Designing a minibinder for an acyl-ACP thioesterase hotdog domain

The target is an acyl-ACP thioesterase N-terminal hotdog domain-containing protein from Acidobacteriota.

Target sequence: MKFSHSFRVSAEDIDTQGHVNNVAYVRWIQDVAVAHWFSATTETTREKYVWMVTRHEIDYKKQAFETEEIIVKTWVGEPTRISWERFTEIRRGEDLLVKARSVWCLIDRETLKPTRISKEMKELF

Starting minibinder: SERERRQRAFSAPEYGYTVEAEPGEDPEELAFLFLEFLKERGKSPPSREAFEAFLEFLERRRRQ

This is the structural model for those sequences.
């Protein structure tokens, strides 16, 4: 159900004020979602589909700094016919740094149309 | 302290591309416009080249 990645904050993600750039948080949110998809699917499935994200709602609660251990956890919410809600929390230990809600749309690579979220697709996560 | 931010863009993270919406544009509508653009180009799949072409198309459309 929930999926997570852990890593240390890279110097490349630090802004001129010495803390993590908000753009880096968006990248982490997207990366963990892609990793979750890859962990749940085969290459054959991924060759049929591509995800696009059309909305991020991000609450930046606390700052993070270089070399800190970060845990990014993600899970899905309720799908609609063509889109899927995803939640992400970014933590340092017990500290909640960022809380996000995102809306993803699944696209069929051949038809270039949004794909209905089937029962089988829901069960992947 | 808490800060909330809504990103006004659509992205295809697999390809590392983001298309930012200008004032008055809706990111979801831009995403569907991109899909229509691909269909008109012989149903090309999303790709780095396709996003770059779409950005040029969008720039011209925004000037009209």
């Amino acid at each position: 159900m929930k999926f997570s990645h852990s890593f240390r904050v890279s110097a490349e993600d630090i802004d001129t004020q010495g803390h993590v750039n908000n753009v880096a948080y968006v990248r982490w949110i997207q990366d963990v979602a892609v990793a979750h998809w890859f962990s749940a699917t085969t290459e054959t499935t991924r060759e049929k589909y591509v995800w696009m994200v059309t909305r991020h709602e991000i609450d930046y609660k606390k700052q993070a700094f270089e070399t800190e251990e970060i845990i990014v956890k993600t899970w899905v919410g309720e799908p609609t016919r063509i889109s899927w809600e995803r939640f992400t929390e970014i933590r340092r230990g017990e500290d909640l740094l960022v809380k996000a809600r995102s809306v993803w749309c699944l696209i069929d690579r051949e038809t270039l149309k949004p794909t209905r979220i089937s029962k089988e697709m829901k069960e992947l996560f | 302290s808490e800060r909330e931010r809504r990103q006004r863009a659509f992205s295809a993270p697999e390809y590392g591309y983001t298309v930012e919406a200008e004032p008055g544009e809706d990111p979801e509508e831009l995403a569907f416009l991109f899909l229509e653009f691909l269909k008109e180009r012989g149903k090309s799949p999303p790709s780095r080249e396709a996003f770059e072409a779409f950005l040029e198309f969008l720039e011209r459309r925004r000037r009209q």

Every structure and change in binding described here is predicted by computation, not measured.

Round 1. Take S11V in the binder's second strand and L38F in its first helix: good idea or bad idea for binding?

Result: Bad idea; predicted binding drops. Neither this variant nor the start can be placed reliably on the target, so contacts cannot explain why. The start remains the incumbent, the best design so far, on which each round builds.

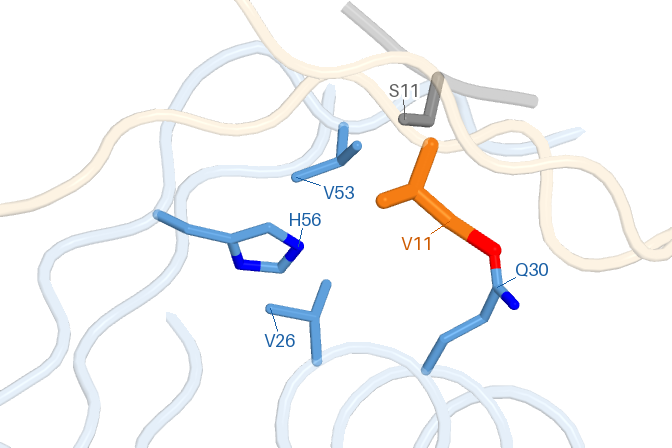
S11V near target V26, Q30, V53 and H56, with the old side chain gray, the new one orange and target residues blue. Here and below, any dashes link polar atoms that lie close in one sampled model; the text counts only contacts that most of the models share.

Round 2. Does S11M, on its own, bring about stronger binding than the incumbent's?

Result: No, modelled binding weakens. Methionine is longer and greasier than serine, but again there is no dependable structure to interpret. S11 stays.

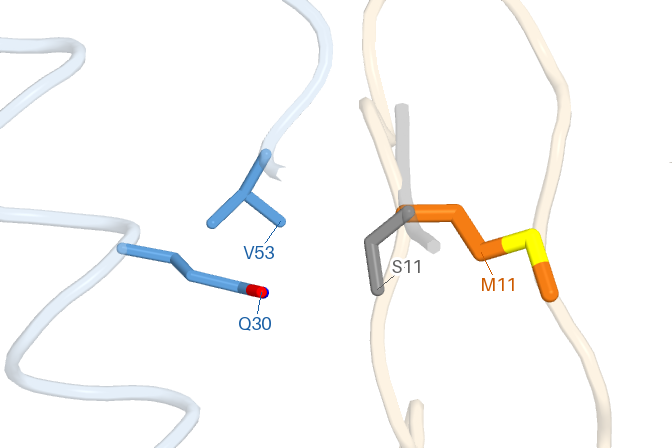
S11M with target Q30 and V53.

Round 3. In which direction does P45I, in a binder loop, push binding?

Result: Far upward, by prediction. The binder now has a well-defined position, with I45 resting against target V50 and L112. Isoleucine probably suits this hydrophobic patch, and losing proline may also free the loop to adjust. This variant becomes the incumbent.

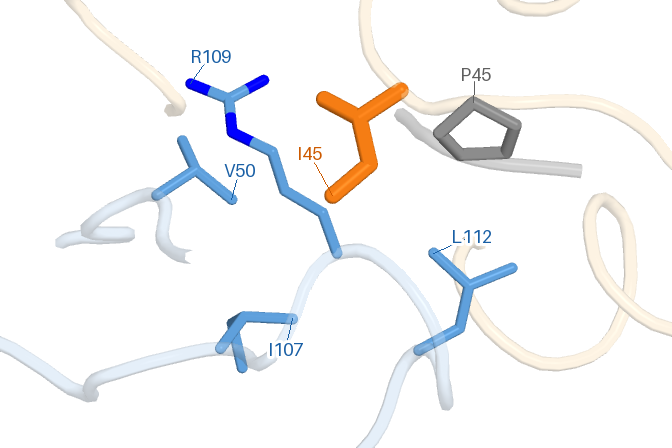
P45I with target V50, I107, R109 and L112.

Round 4. Would you expect the loop mutation P13L to leave the target bound more firmly?

Result: No, far less firmly in the model. Binder P13 nestles against target Q30, V53 and W104, whereas the leucine variant has no clear placement. Proline's compact ring may both fit this spot and hold the loop in shape. P13 is kept.

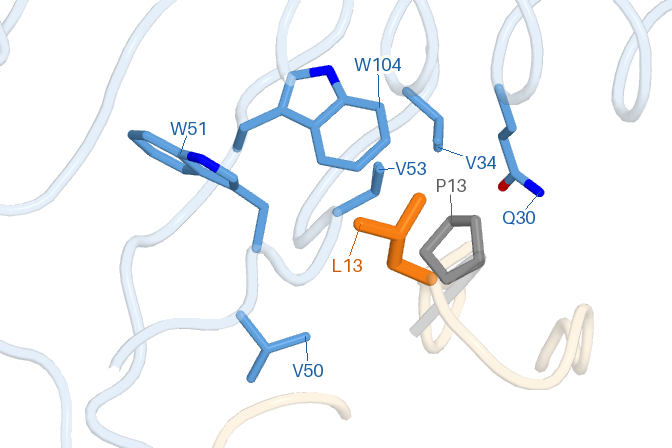
P13L among target residues including Q30, V53 and W104.

Round 5. How do F10L in the second strand and L38V in the first helix compare with the incumbent?

Result: Together they are predicted to underperform it badly. Binder F10 lies against target M52 and T54, while binder L38 only grazes target L112. With both side chains smaller, the docking becomes uncertain. Losing the aromatic ring is a plausible cause, but the effects cannot be separated. Both mutations are dropped.

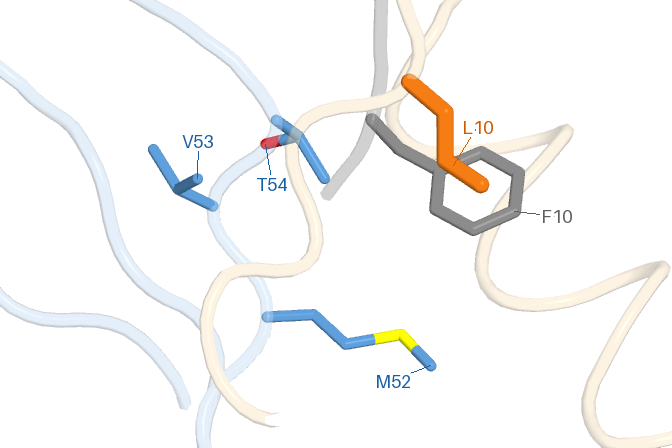
F10L, laid onto the earlier design's pose, with target M52, V53 and T54.

Round 6. Is S11N a good idea or a bad idea for binding?

Result: Bad idea; computed affinity falls sharply. The backbone of binder S11 hydrogen-bonds to that of target V53. Asparagine has the same backbone groups, yet no reliable complex emerges, which suggests that its larger side chain is hard to accommodate. The incumbent stands.

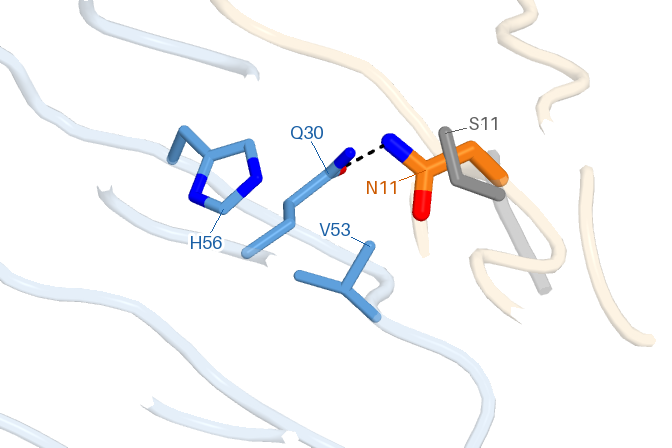
S11N with target Q30, V53 and H56.

Round 7. Do R3E and E4D, both in the first strand, bring about stronger binding?

Result: No, predicted binding weakens greatly. Binder R3 forms a salt bridge with target E57 and a backbone hydrogen bond to target D59. Binder E4 pairs backbones with target I58 and leans on target Y60. The variant cannot be docked convincingly and is set aside. Reversing the charge near two acidic residues may cause repulsion, though shortening E4 could also matter.

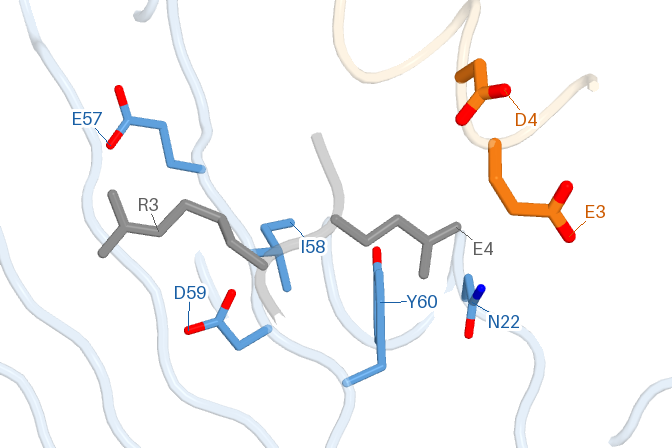
R3E and E4D, laid onto the earlier design's pose, with target N22 and E57 through Y60.

Round 8. In which direction do the strand mutations R3P and S11E push binding?

Result: Steeply downward in the prediction. Where binder R3 meets target E57 and D59, and binder S11 meets target V53, the variant offers no trustworthy arrangement. Proline lacks both a charge and a backbone hydrogen-bond donor, while glutamate adds bulk and charge at position 11. Either could be responsible, and neither is kept.

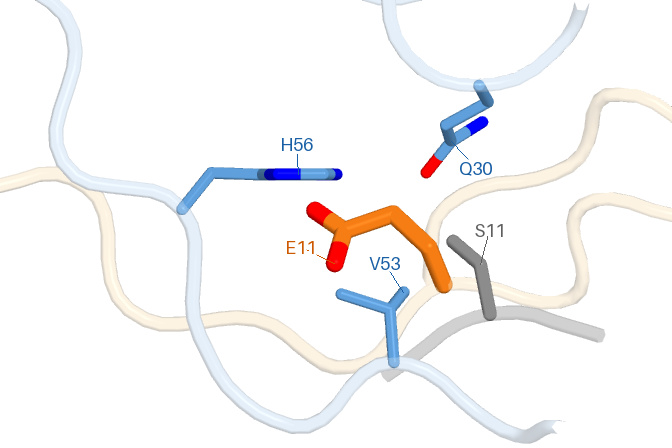
S11E with target Q30, V53 and H56.

Round 9. Do you think P13V leaves the target held more firmly than the incumbent does?

Result: No, the expected hold is much weaker. Valine is close to proline in size, yet the fit against target Q30, V53 and W104 gives way to an uncertain placement. With leucine also faring poorly, the ring's shape or rigidity seems to matter more than hydrophobicity. P13 stays.

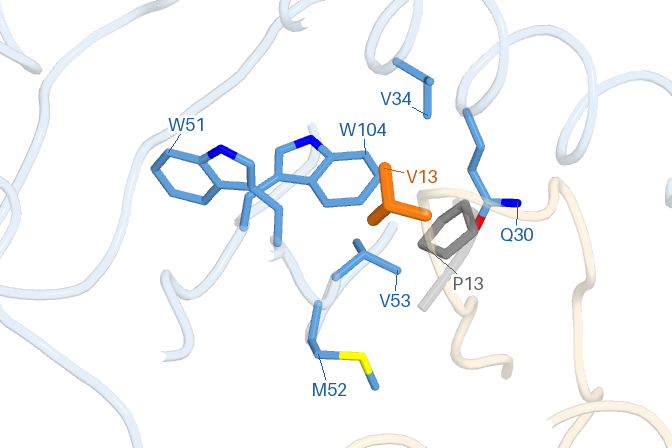
P13V among target residues including Q30, V53 and W104.

Round 10. How does K39R, in the first helix, measure up to the incumbent?

Result: It is predicted to outperform it. Binder K39 sits close to another positive charge, target K113. Arginine is also positive, but it hydrogen-bonds to the backbone of target L112 and lies along L112 and K113. Its longer reach and broad guanidinium group probably account for the gain. K39R joins P45I in the new incumbent.

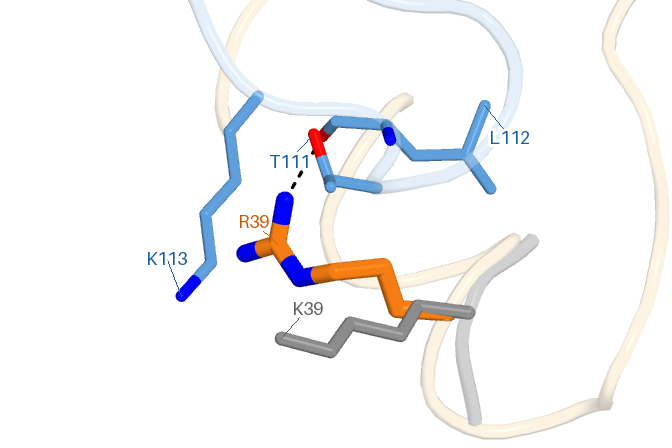
K39R with target T111, L112 and K113.

Round 11. Now R3E with the loop mutation E14D: good idea or bad idea?

Result: Bad idea; modelled binding drops heavily. In this incumbent, binder R3 pairs backbones with target Y60, while binder E14 touches target F38 and forms a salt bridge with target R109. The variant has no settled position and is discarded. Aspartate may be too short for that bridge, but R3E also features in round 7's loss, so blame remains open.

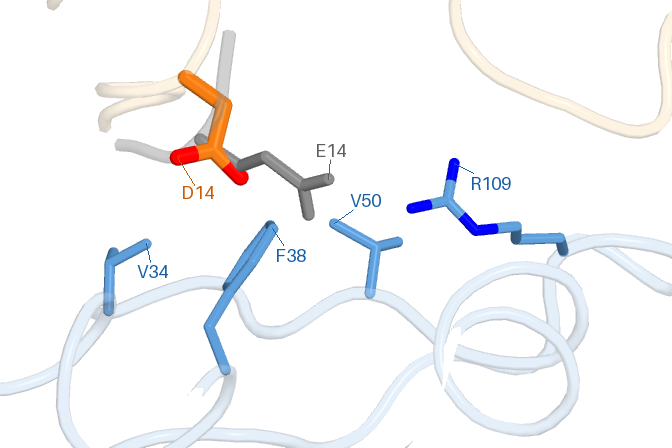
E14D, laid onto the earlier design's pose, with target V34, F38, V50 and R109.

Round 12. Does R6Y, in the loop between the first two strands, strengthen binding?

Result: No; predicted binding roughly matches the incumbent's. Binder R6 lies near the like-charged target R55, and tyrosine instead rests against target R55 and E57. That looks helpful, so the contacts do not explain the tie. R6 is retained.

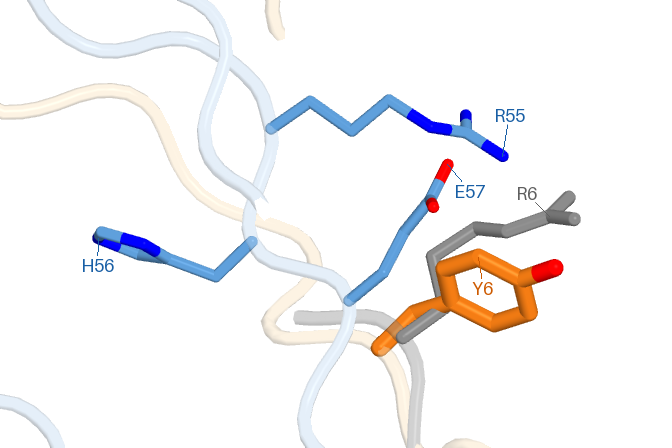
R6Y with target R55, H56 and E57.

Round 13. Which way does R39H push binding?

Result: Far downward, as computed. Binder R39 engages target L112 and K113, but with histidine the complex is no longer well defined. The shorter side chain probably cannot reach the backbone of target L112. R39 stays.

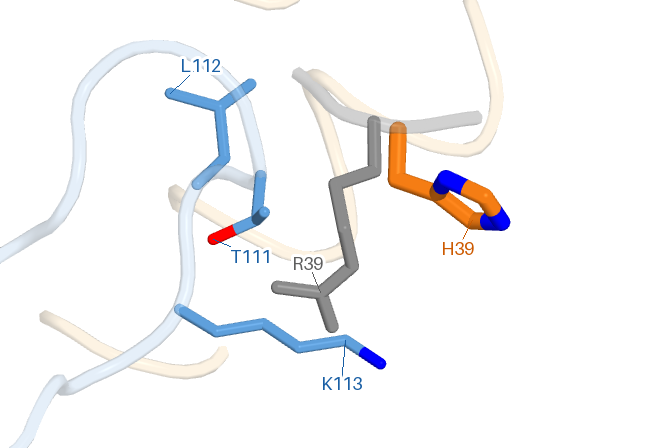
R39H, laid onto the earlier design's pose, with target T111, L112 and K113.

Round 14. Would you guess that F10Y leaves the target bound more firmly?

Result: No, far less firmly by prediction. Tyrosine adds only a hydroxyl to the ring that sits on target M52 and T54, yet the binder loses its clear placement. There may be no room for that group, or no hydrogen-bond partner for it. F10 is kept.

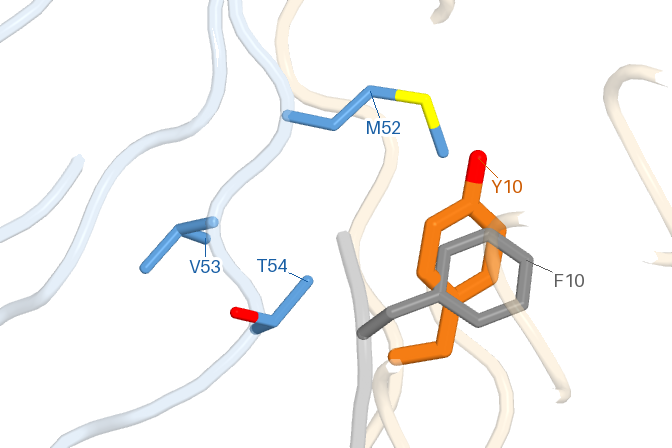
F10Y, laid onto the earlier design's pose, with target M52, V53 and T54.

Round 15. How do Q7P in a loop and A12V in the second strand compare with the incumbent?

Result: Together they outperform it in the model. Binder P7 keeps glutamine's contact with target H56 but gives up the hydrogen bond between their backbones. Binder A12 only brushes target W51 and M52, whereas V12 settles against M52, which binder A31 now meets too. A stiffer loop, fuller hydrophobic packing or both may outweigh the lost bond. Both mutations enter the incumbent.

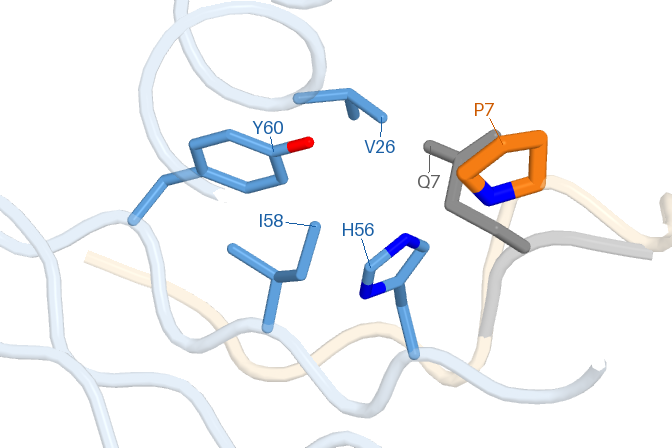
Q7P with target V26, H56, I58 and Y60.

Round 16. What about S11A: good idea or bad idea?

Result: Neither, really. Predicted binding holds about steady. Alanine preserves the backbone hydrogen bond with target V53, suggesting that small size matters more here than serine's hydroxyl. The incumbent keeps S11.

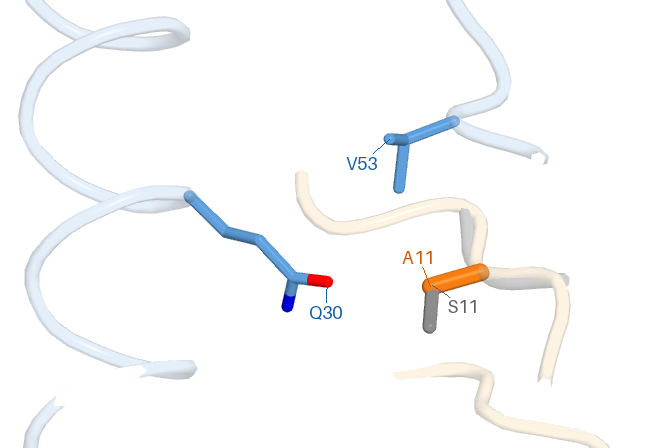
S11A with target Q30 and V53.

The best design overall comes from round 15. It carries Q7P, A12V, K39R and P45I, has a confidently modelled interface, and is predicted to bind far better than the start.

Final sequence: SERERRPRAFSVPEYGYTVEAEPGEDPEELAFLFLEFLRERGKSIPSREAFEAFLEFLERRRRQ

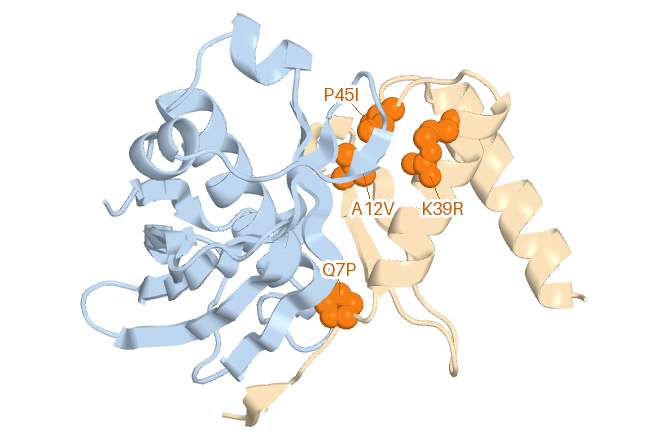
The final complex, with the target pale blue, the binder pale orange and side chains that differ from the start as orange spheres.

Against this target, the predictions favor a binder strand that pairs with the backbone of target V53 through a small residue, serine or alanine, at position 11. On either side, binder F10 and V12 cover target M52, helped by binder A31 and L35, although the gain with V12 is seen only alongside P7. Proline suits binder position 13, against target Q30, V53 and W104, while binder E14 and Y15 supply polar partners for target R109. Around target L112, the predictions favor a hydrophobic isoleucine at binder position 45 and a hydrogen-bonding arginine at 39.

In the binder, they argue against larger side chains at 11, leucine or valine at 13, tyrosine at 10 and histidine at 39. Replacing R3 or L38, or shortening E4, F10 or E14, also calls for caution, though those predicted losses all come from paired mutations.